# Fitting a minibinder to a bacterial PTS EIIB domain

How can a small protein cover exposed, oily side chains while satisfying the polar groups beside them? That is the problem at this site on a bacterial PTS EIIB type-4 domain-containing protein, where phenylalanine, leucine and methionine lie among glutamines, acidic residues and accessible backbone.

Target sequence: MITITRIDERLIHGQVAFAWTTAYKVDVVMVVDNEVSKDDFQKSLLEMACPAGLKCLVVDDEKAVKFLERNENKRFFIVVKEPGVLVKMMNNGVAFDSINVGGIYFKEGRRQLSKTVYVDDAMIEDFKKLDANGVALDIRTTPSDSSEDLMKLI

Starting binder, 88 residues: GRPIRISVVPRVPPTRRQEREIRGIKRLILSFEGFPLSYPRGRVRELNRLLRDRRLVVDIDSDGNVTISPVASAEEAARLAREAAARQ

The predicted pose of the binder on its target:
Amino acid sequence: MITITRIDERLIHGQVAFAWTTAYKVDVVMVVDNEVSKDDFQKSLLEMACPAGLKCLVVDDEKAVKFLERNENKRFFIVVKEPGVLVKMMNNGVAFDSINVGGIYFKEGRRQLSKTVYVDDAMIEDFKKLDANGVALDIRTTPSDSSEDLMKLI
Amino acid sequence: GRPIRISVVPRVPPTRRQEREIRGIKRLILSFEGFPLSYPRGRVRELNRLLRDRRLVVDIDSDGNVTISPVASAEEAARLAREAAARQ
Repeated sequence: MITITRIDERLIHGQVAFAWTTAYKVDVVMVVDNEVSKDDFQKSLLEMACPAGLKCLVVDDEKAVKFLERNENKRFFIVVKEPGVLVKMMNNGVAFDSINVGGIYFKEGRRQLSKTVYVDDAMIEDFKKLDANGVALDIRTTPSDSSEDLMKLI
Repeated sequence: GRPIRISVVPRVPPTRRQEREIRGIKRLILSFEGFPLSYPRGRVRELNRLLRDRRLVVDIDSDGNVTISPVASAEEAARLAREAAARQ
């Protein structure tokens, strides 16, 4: 089952990952990224950034769907860099209840929605697809921060 | 947590591939900023096992000073990693 789904362009960084995995009980941290999953060095560094005592997986979107189907009794923390990966997973039958939008950082051409969230038009279309399927979009950096509804800002 | 200070201390000039790898290592180490130093120091042996064949070695001292060193061989990387571990 999916306990947490988070968008963060930094993927796993220890203080934020620690806060979320302390607030919610999970068995597996699963990073879903179609480029990083092919780079053994980057995978190894991400696995080291994972909180101690948790299983850490770095996989592409197709493997992520299979892992969720095969391990329904495990509690997953899903981490992705961008919403497009989550749209692909949803189109392949993954049900998301809510998504934490934790960090999408400044690049030229992005519109700022919050202190830590900058989006382009492609991401806005992805968020609209998720919203249209009943997925809540929750902007906050840590579990103790106040939630902000992303759809009210776009 | 204590501030982490990262220095690149080459024993040989880094390759372009090693320069990219060093940037990733810096990001990993900085991701532990704010934790007690025992946390990143407890992971340094595993990191150095990964880095051996890449001819890189990391040392993190008790004051938060981190050195990342390109070296001449995997054997030198392993030796320096063992020396760093012995100082823990």

All structures here are modelled, so every effect on binding is a prediction rather than a measurement. Each trial alters the parent sequence, meaning the best design so far. Residues belong to the binder unless marked as the target's.

## 1. S31->L

What happens when S31->L puts a leucine in helix 1? The result is a far poorer predicted binder. S31 rests against target H13 and shares a backbone hydrogen bond with target G14, whereas the leucine variant cannot be placed reliably. So close an approach may leave no room for a bulky side chain.

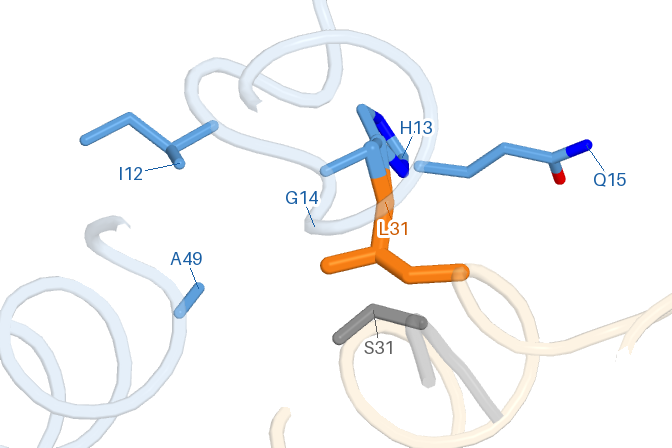
S31->L near target H13, G14 and Q15, with the old side chain gray, the new one orange and target residues blue. In every panel, a dashed line is a polar contact in that particular model; the description keeps to bonds found in a majority of the models.

## 2. R54->E

Does reversing a charge in helix 2 with R54->E matter? Predicted binding is about the same, and the parent sequence stays. Arginine lies against target F41 and glutamate makes no lasting contact, which suggests that this contact is dispensable.

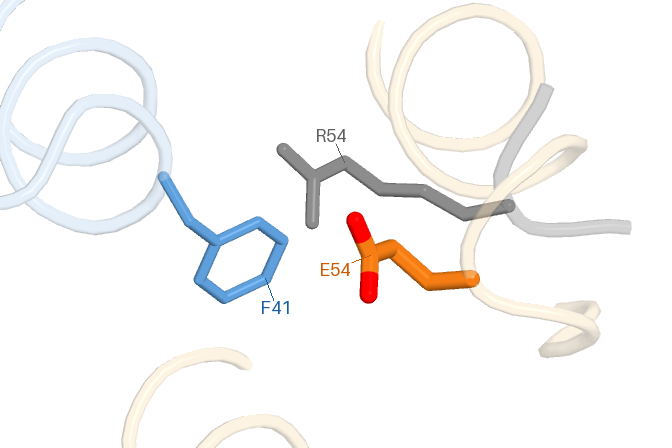
R54->E beside target F41.

## 3. F32->N

How does F32->N, a polar replacement in helix 1, fare? It is expected to hurt. Phenylalanine covers target A49, but asparagine only grazes it, the binder shifts, and L28 leaves target M48. The ring probably helps seat the helix on this nonpolar patch.

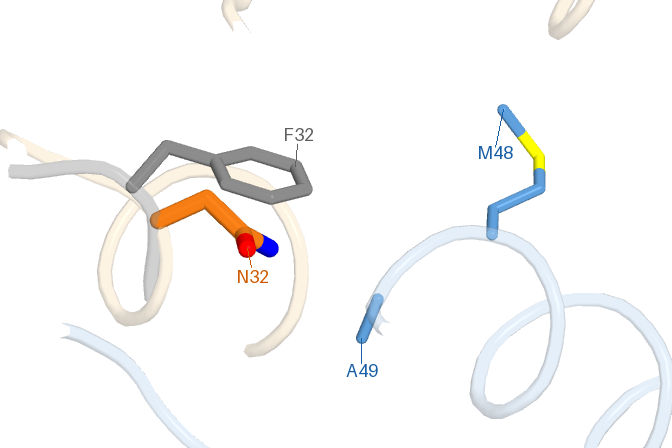
F32->N near target M48 and A49.

## 4. R20->Y

What does R20->Y do in helix 1? It is predicted to strengthen binding and joins the parent sequence. Arginine has no stable partner, while tyrosine leans on target Q42 and hydrogen-bonds to it through its own backbone. R17 also gains a salt bridge with target D39, so the benefit may be partly indirect.

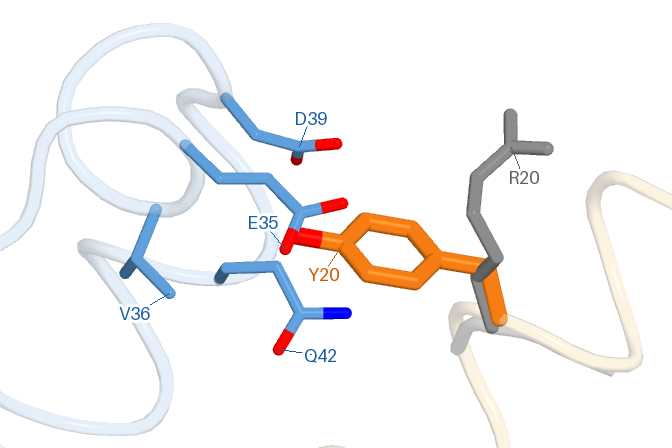
R20->Y near target D39 and Q42, with the old binder laid onto the new pose.

## 5. G24->L + E46->R + A85->R

What comes of G24->L + E46->R + A85->R, one change in each helix? The modelled interface improves, and all three are carried forward. Glycine only skims target Q42 and L45, but leucine presses against both and target F41, plausibly filling a gap. Position 46 still meets target M48, and position 85 stays off the interface. Y20 trades its packing on target Q42 for a side-chain hydrogen bond, and the S31 hydroxyl bonds to the backbone of target G14. This trial alone cannot divide the credit.

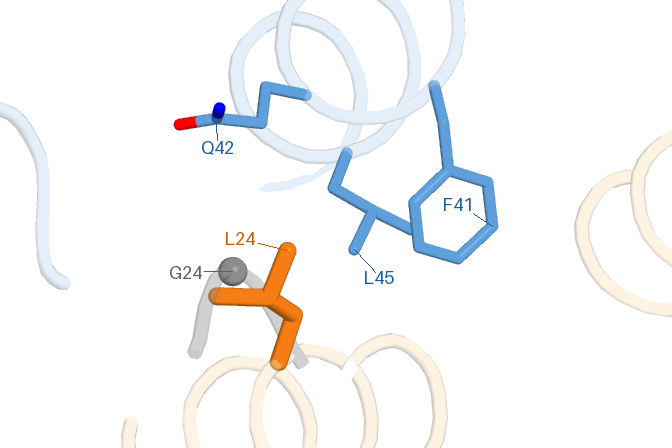
G24->L beside target F41, Q42 and L45.

## 6. E33->Y + R43->F

How do two new rings, E33->Y + R43->F, affect the design? It becomes less likely to bind, by the model. Loop position 33 loses its backbone hydrogen bond to target Q15. In helix 2, position 43 exchanges a hydrogen bond to the backbone of target M48 for nonpolar contact, while L28 and L50 leave that methionine. Either change could be responsible.

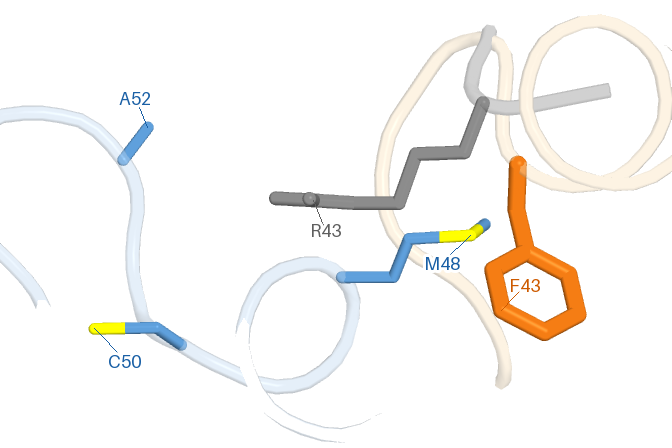
R43->F near target M48, C50 and A52.

## 7. A72->R

Does A72->R, adding a charge to a loop, make a difference? Expected binding hardly moves, and the change is not kept. Neither side chain has a steady partner on the target.

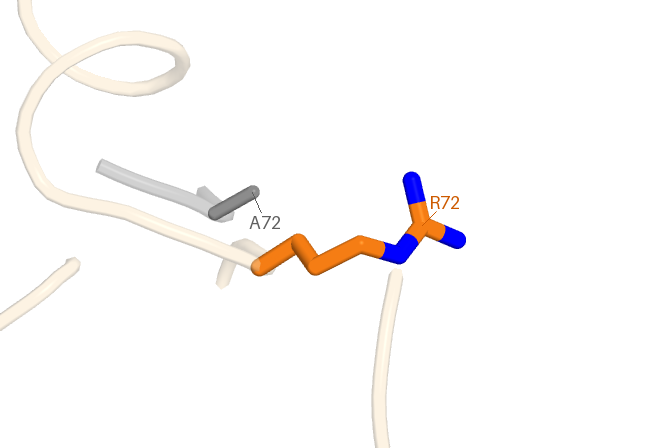
A72->R, with no target residue close enough to draw.

## 8. R54->Y

What if R54->Y places a ring in helix 2? The model finds binding about as likely, so arginine stays. Tyrosine also meets target F41, but L50 loses that contact, L24 leaves target L45, and L28 leaves target M48. The contacts do not explain why these losses cost so little.

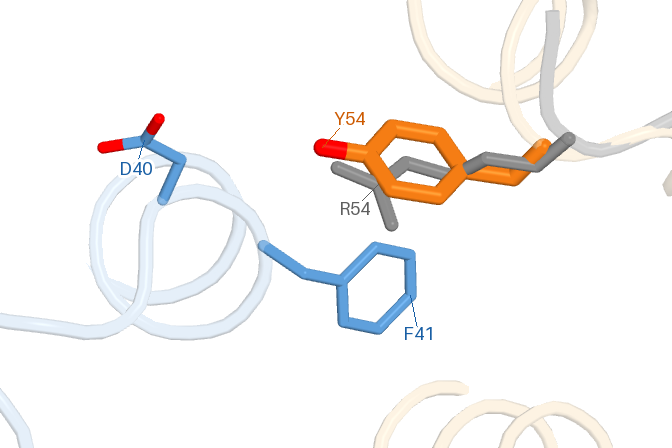
R54->Y beside target D40 and F41.

## 9. L24->G

What does L24->G, restoring the original helix 1 residue, reveal? It is predicted to weaken binding. Close contact with target F41, Q42 and L45 falls away, and a new hydrogen bond from R27 to target Q42 does not make up for it. This isolates the value of L24, which probably both buries nonpolar surface and steadies the helix.

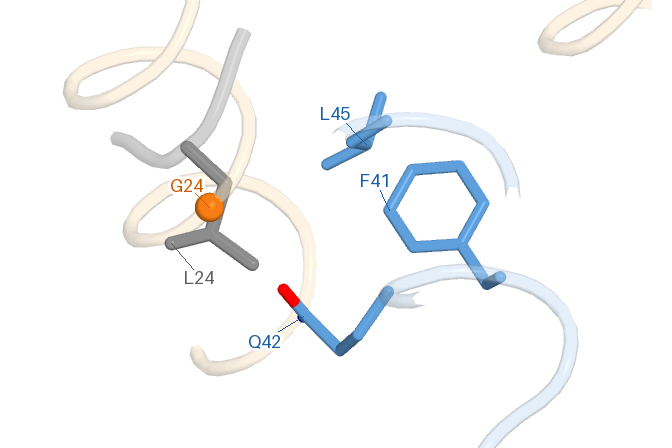
L24->G beside target F41, Q42 and L45.

## 10. P3->R + L28->F + A78->D

Where does P3->R + L28->F + A78->D lead? Predicted binding is essentially level, and the parent sequence stands. Loop position 3 and helix 3 position 78 do not engage the target. In helix 1, F28 keeps leucine's contacts with target M48 and A49 and adds target L45, but L24 loses that same residue, perhaps an even trade.

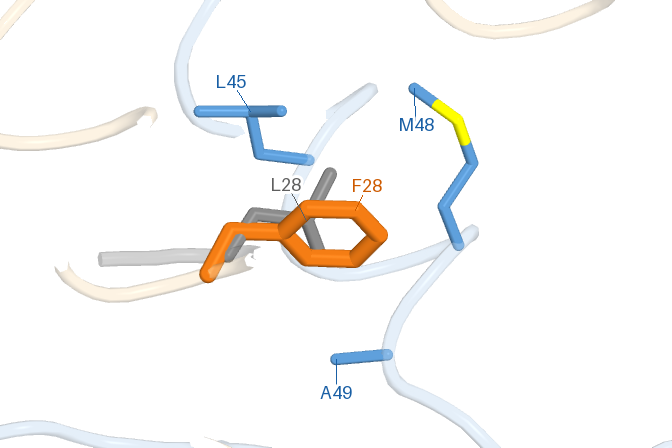
L28->F beside target L45, M48 and A49.

## 11. E33->P

How does the loop after helix 1 respond to E33->P? The modelled interface deteriorates. The backbone hydrogen bond to target Q15 disappears, S31 loses its bond to target G14, and F35 leaves target Q15 and F18. Proline lacks an amide hydrogen and restricts the backbone, either of which could upset this loop.

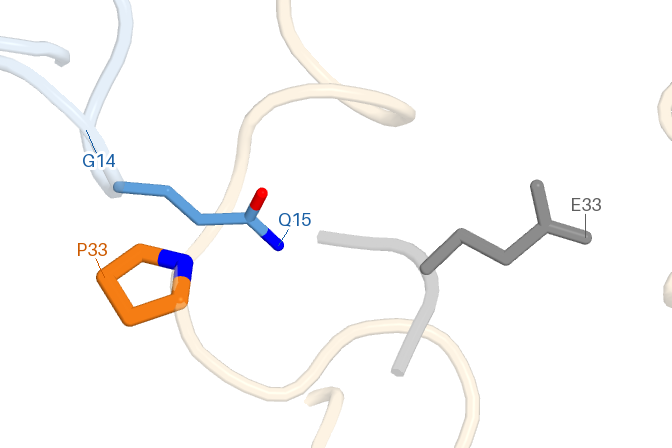
E33->P near target G14 and Q15, with the old binder laid onto the new pose.

## 12. L24->Y + L47->I

What follows when L24->Y + L47->I replaces leucines in helices 1 and 2? The pair is expected to hurt greatly. Position 24 still meets target F41, Q42 and L45, and position 47 still meets target M48, so the contacts offer no explanation. Tyrosine's bulk or isoleucine's branching might strain the fit.

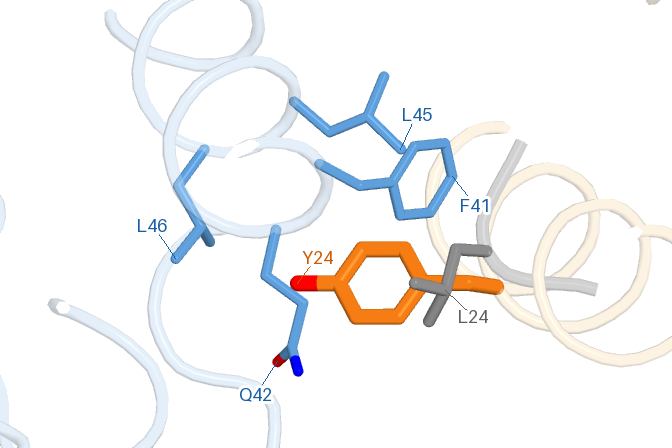
L24->Y near target F41, Q42, L45 and L46.

## 13. G34->E

What is the effect of G34->E in the loop after helix 1? It gives a poorer predicted binder. Glycine brushes target Q15, while glutamate finds no partner. Contacts from L28 to target M48, S31 to target G14 and F35 to target F18 also go, suggesting that the loop relies on glycine's flexibility.

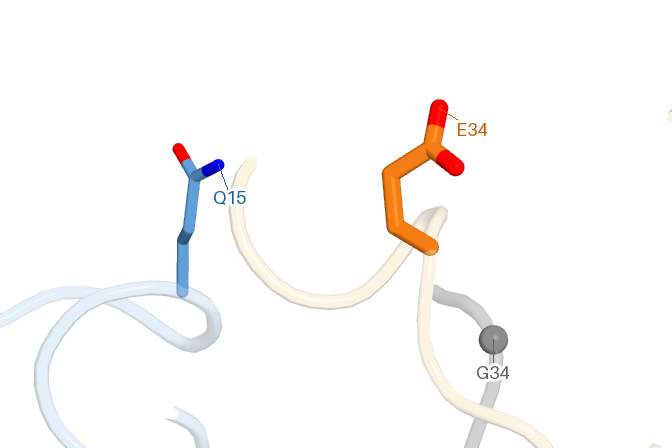
G34->E near target Q15.

## 14. V9->Q + R43->I

How does V9->Q + R43->I turn out? This design is a better predicted binder and becomes the parent sequence. Loop position 9 has no steady target contact either way. In helix 2, isoleucine replaces arginine's hydrogen bond to target M48 with nonpolar contact, and L28 gains target L45. Unlike the earlier phenylalanine variant, this one keeps L28 and L50 on the methionine. A compact side chain may fit better, though neither trial isolates position 43.

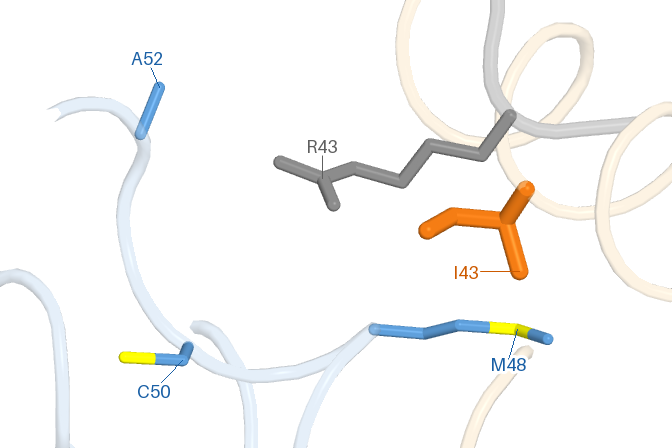
R43->I near target M48, C50 and A52.

## 15. R17->V + E33->K + R46->L

Does rearranging charges with R17->V + E33->K + R46->L alter the picture? Modelled binding stays about the same, and none is kept. Helix 1 loses the R17 salt bridge with target D39, but Y20 gains a hydrogen bond there, possibly compensating. K33 retains the backbone bond to target Q15, and L46 still rests on target M48.

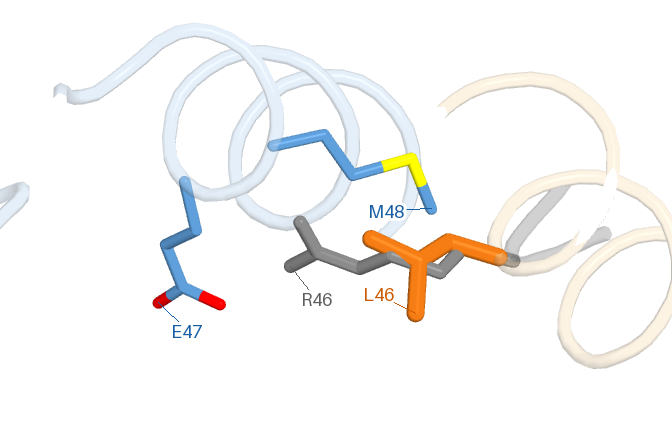
R46->L beside target E47 and M48.

## 16. F32->I + G34->S + R54->W

What should we expect from F32->I + G34->S + R54->W? Binding is far less likely, by the model. Phenylalanine covers target G14 and A49, whereas isoleucine scarcely reaches the former. S34, like glycine, only brushes target Q15. W54 adds target D40 to its F41 contact, but L28 leaves target L45 and M48, and S31 loses its bond to target G14. Earlier single changes cast suspicion on positions 32 and 34.

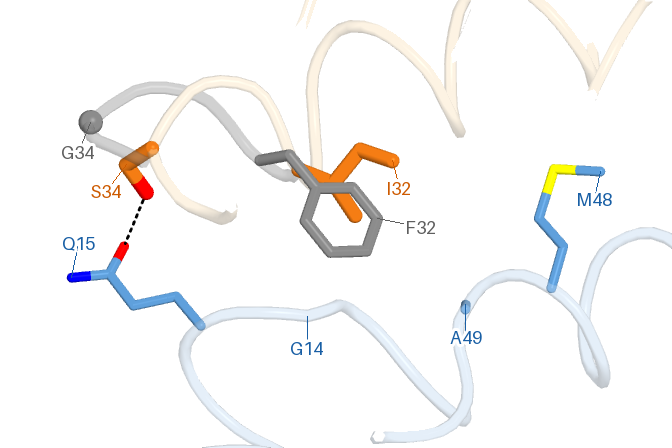
F32->I + G34->S near target G14, Q15, M48 and A49.

## 17. L28->W + E33->Y + R46->V

How does the interface take L28->W + E33->Y + R46->V? The combination is predicted to weaken binding. Tryptophan hydrogen-bonds to the backbone of target L45 but gives up target A49, and S31 loses its bonds to target G14 and Q15. Y33 and V46 keep their predecessors' contacts. The large ring may displace helix 1, although its effect is not isolated.

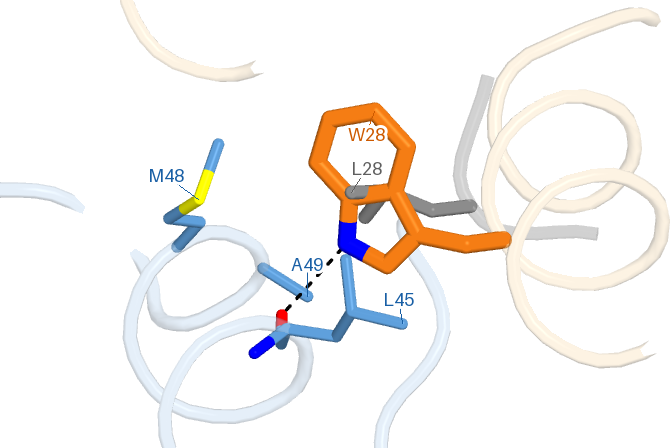
L28->W beside target L45, M48 and A49.

## 18. F32->L + L50->H

What does F32->L + L50->H do across helices 1 and 2? The modelled interface deteriorates. L32 loses the ring's hold on target G14 and A49, while H50 keeps target M48 but drops target F41 and S44. L28 and I43 also leave target M48. Both the smaller residue at 32 and the more polar one at 50 could loosen this cluster.

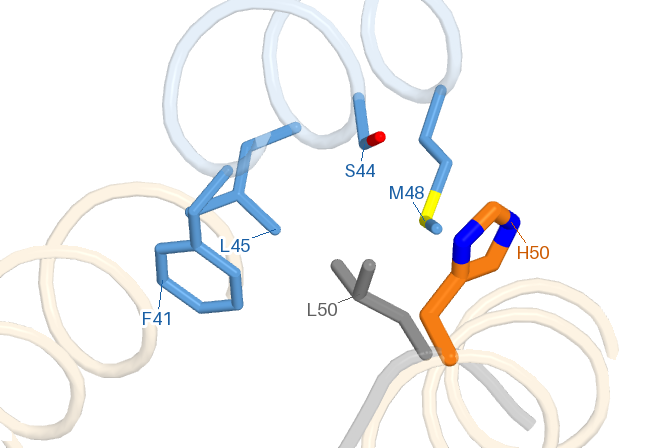
L50->H near target F41, S44, L45 and M48.

## What this target wants

The best design comes from trial 14 and is a far better predicted binder than the start. It carries V9->Q + R20->Y + G24->L + R43->I + E46->R + A85->R, and its interface is modelled with confidence.

Final sequence: GRPIRISVQPRVPPTRRQEYEIRLIKRLILSFEGFPLSYPRGIVRRLNRLLRDRRLVVDIDSDGNVTISPVASAEEAARLAREARARQ

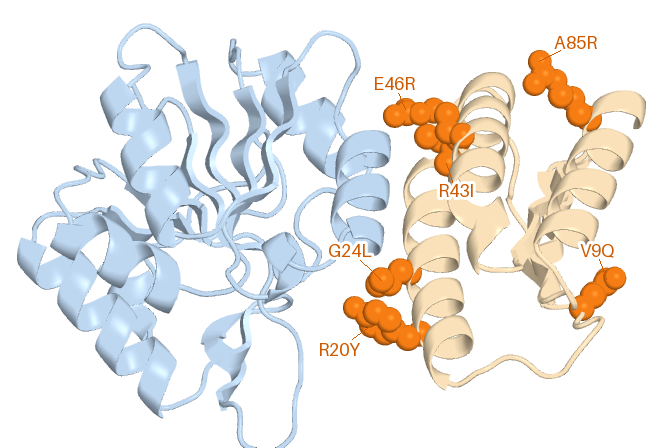
The final complex, with the target pale blue, the binder pale orange and side chains that differ from the start as orange spheres.

The predictions favor a fitted nonpolar cover over target F41, L45, M48 and A49. Helix 1 supplies L24, I25, L28 and F32, and helix 2 supplies I43, L47, L50 and L51. Single changes support leucine at 24 and phenylalanine at 32 most directly.

At the edges, they favor tyrosine at 20 beside target Q42, a small serine at 31 against target G14, and a loop with glycine at 34 that bonds to target Q15 through its backbone and lays F35 on target F18. Positions 17, 46 and 54 appear more tolerant.

They disfavor bulk at 31, losing the ring at 32, proline at 33 and replacing glycine at 34. Tyrosine at 24 or 33, tryptophan at 28, phenylalanine at 43 and histidine at 50 also warrant caution, though each appears only alongside other changes.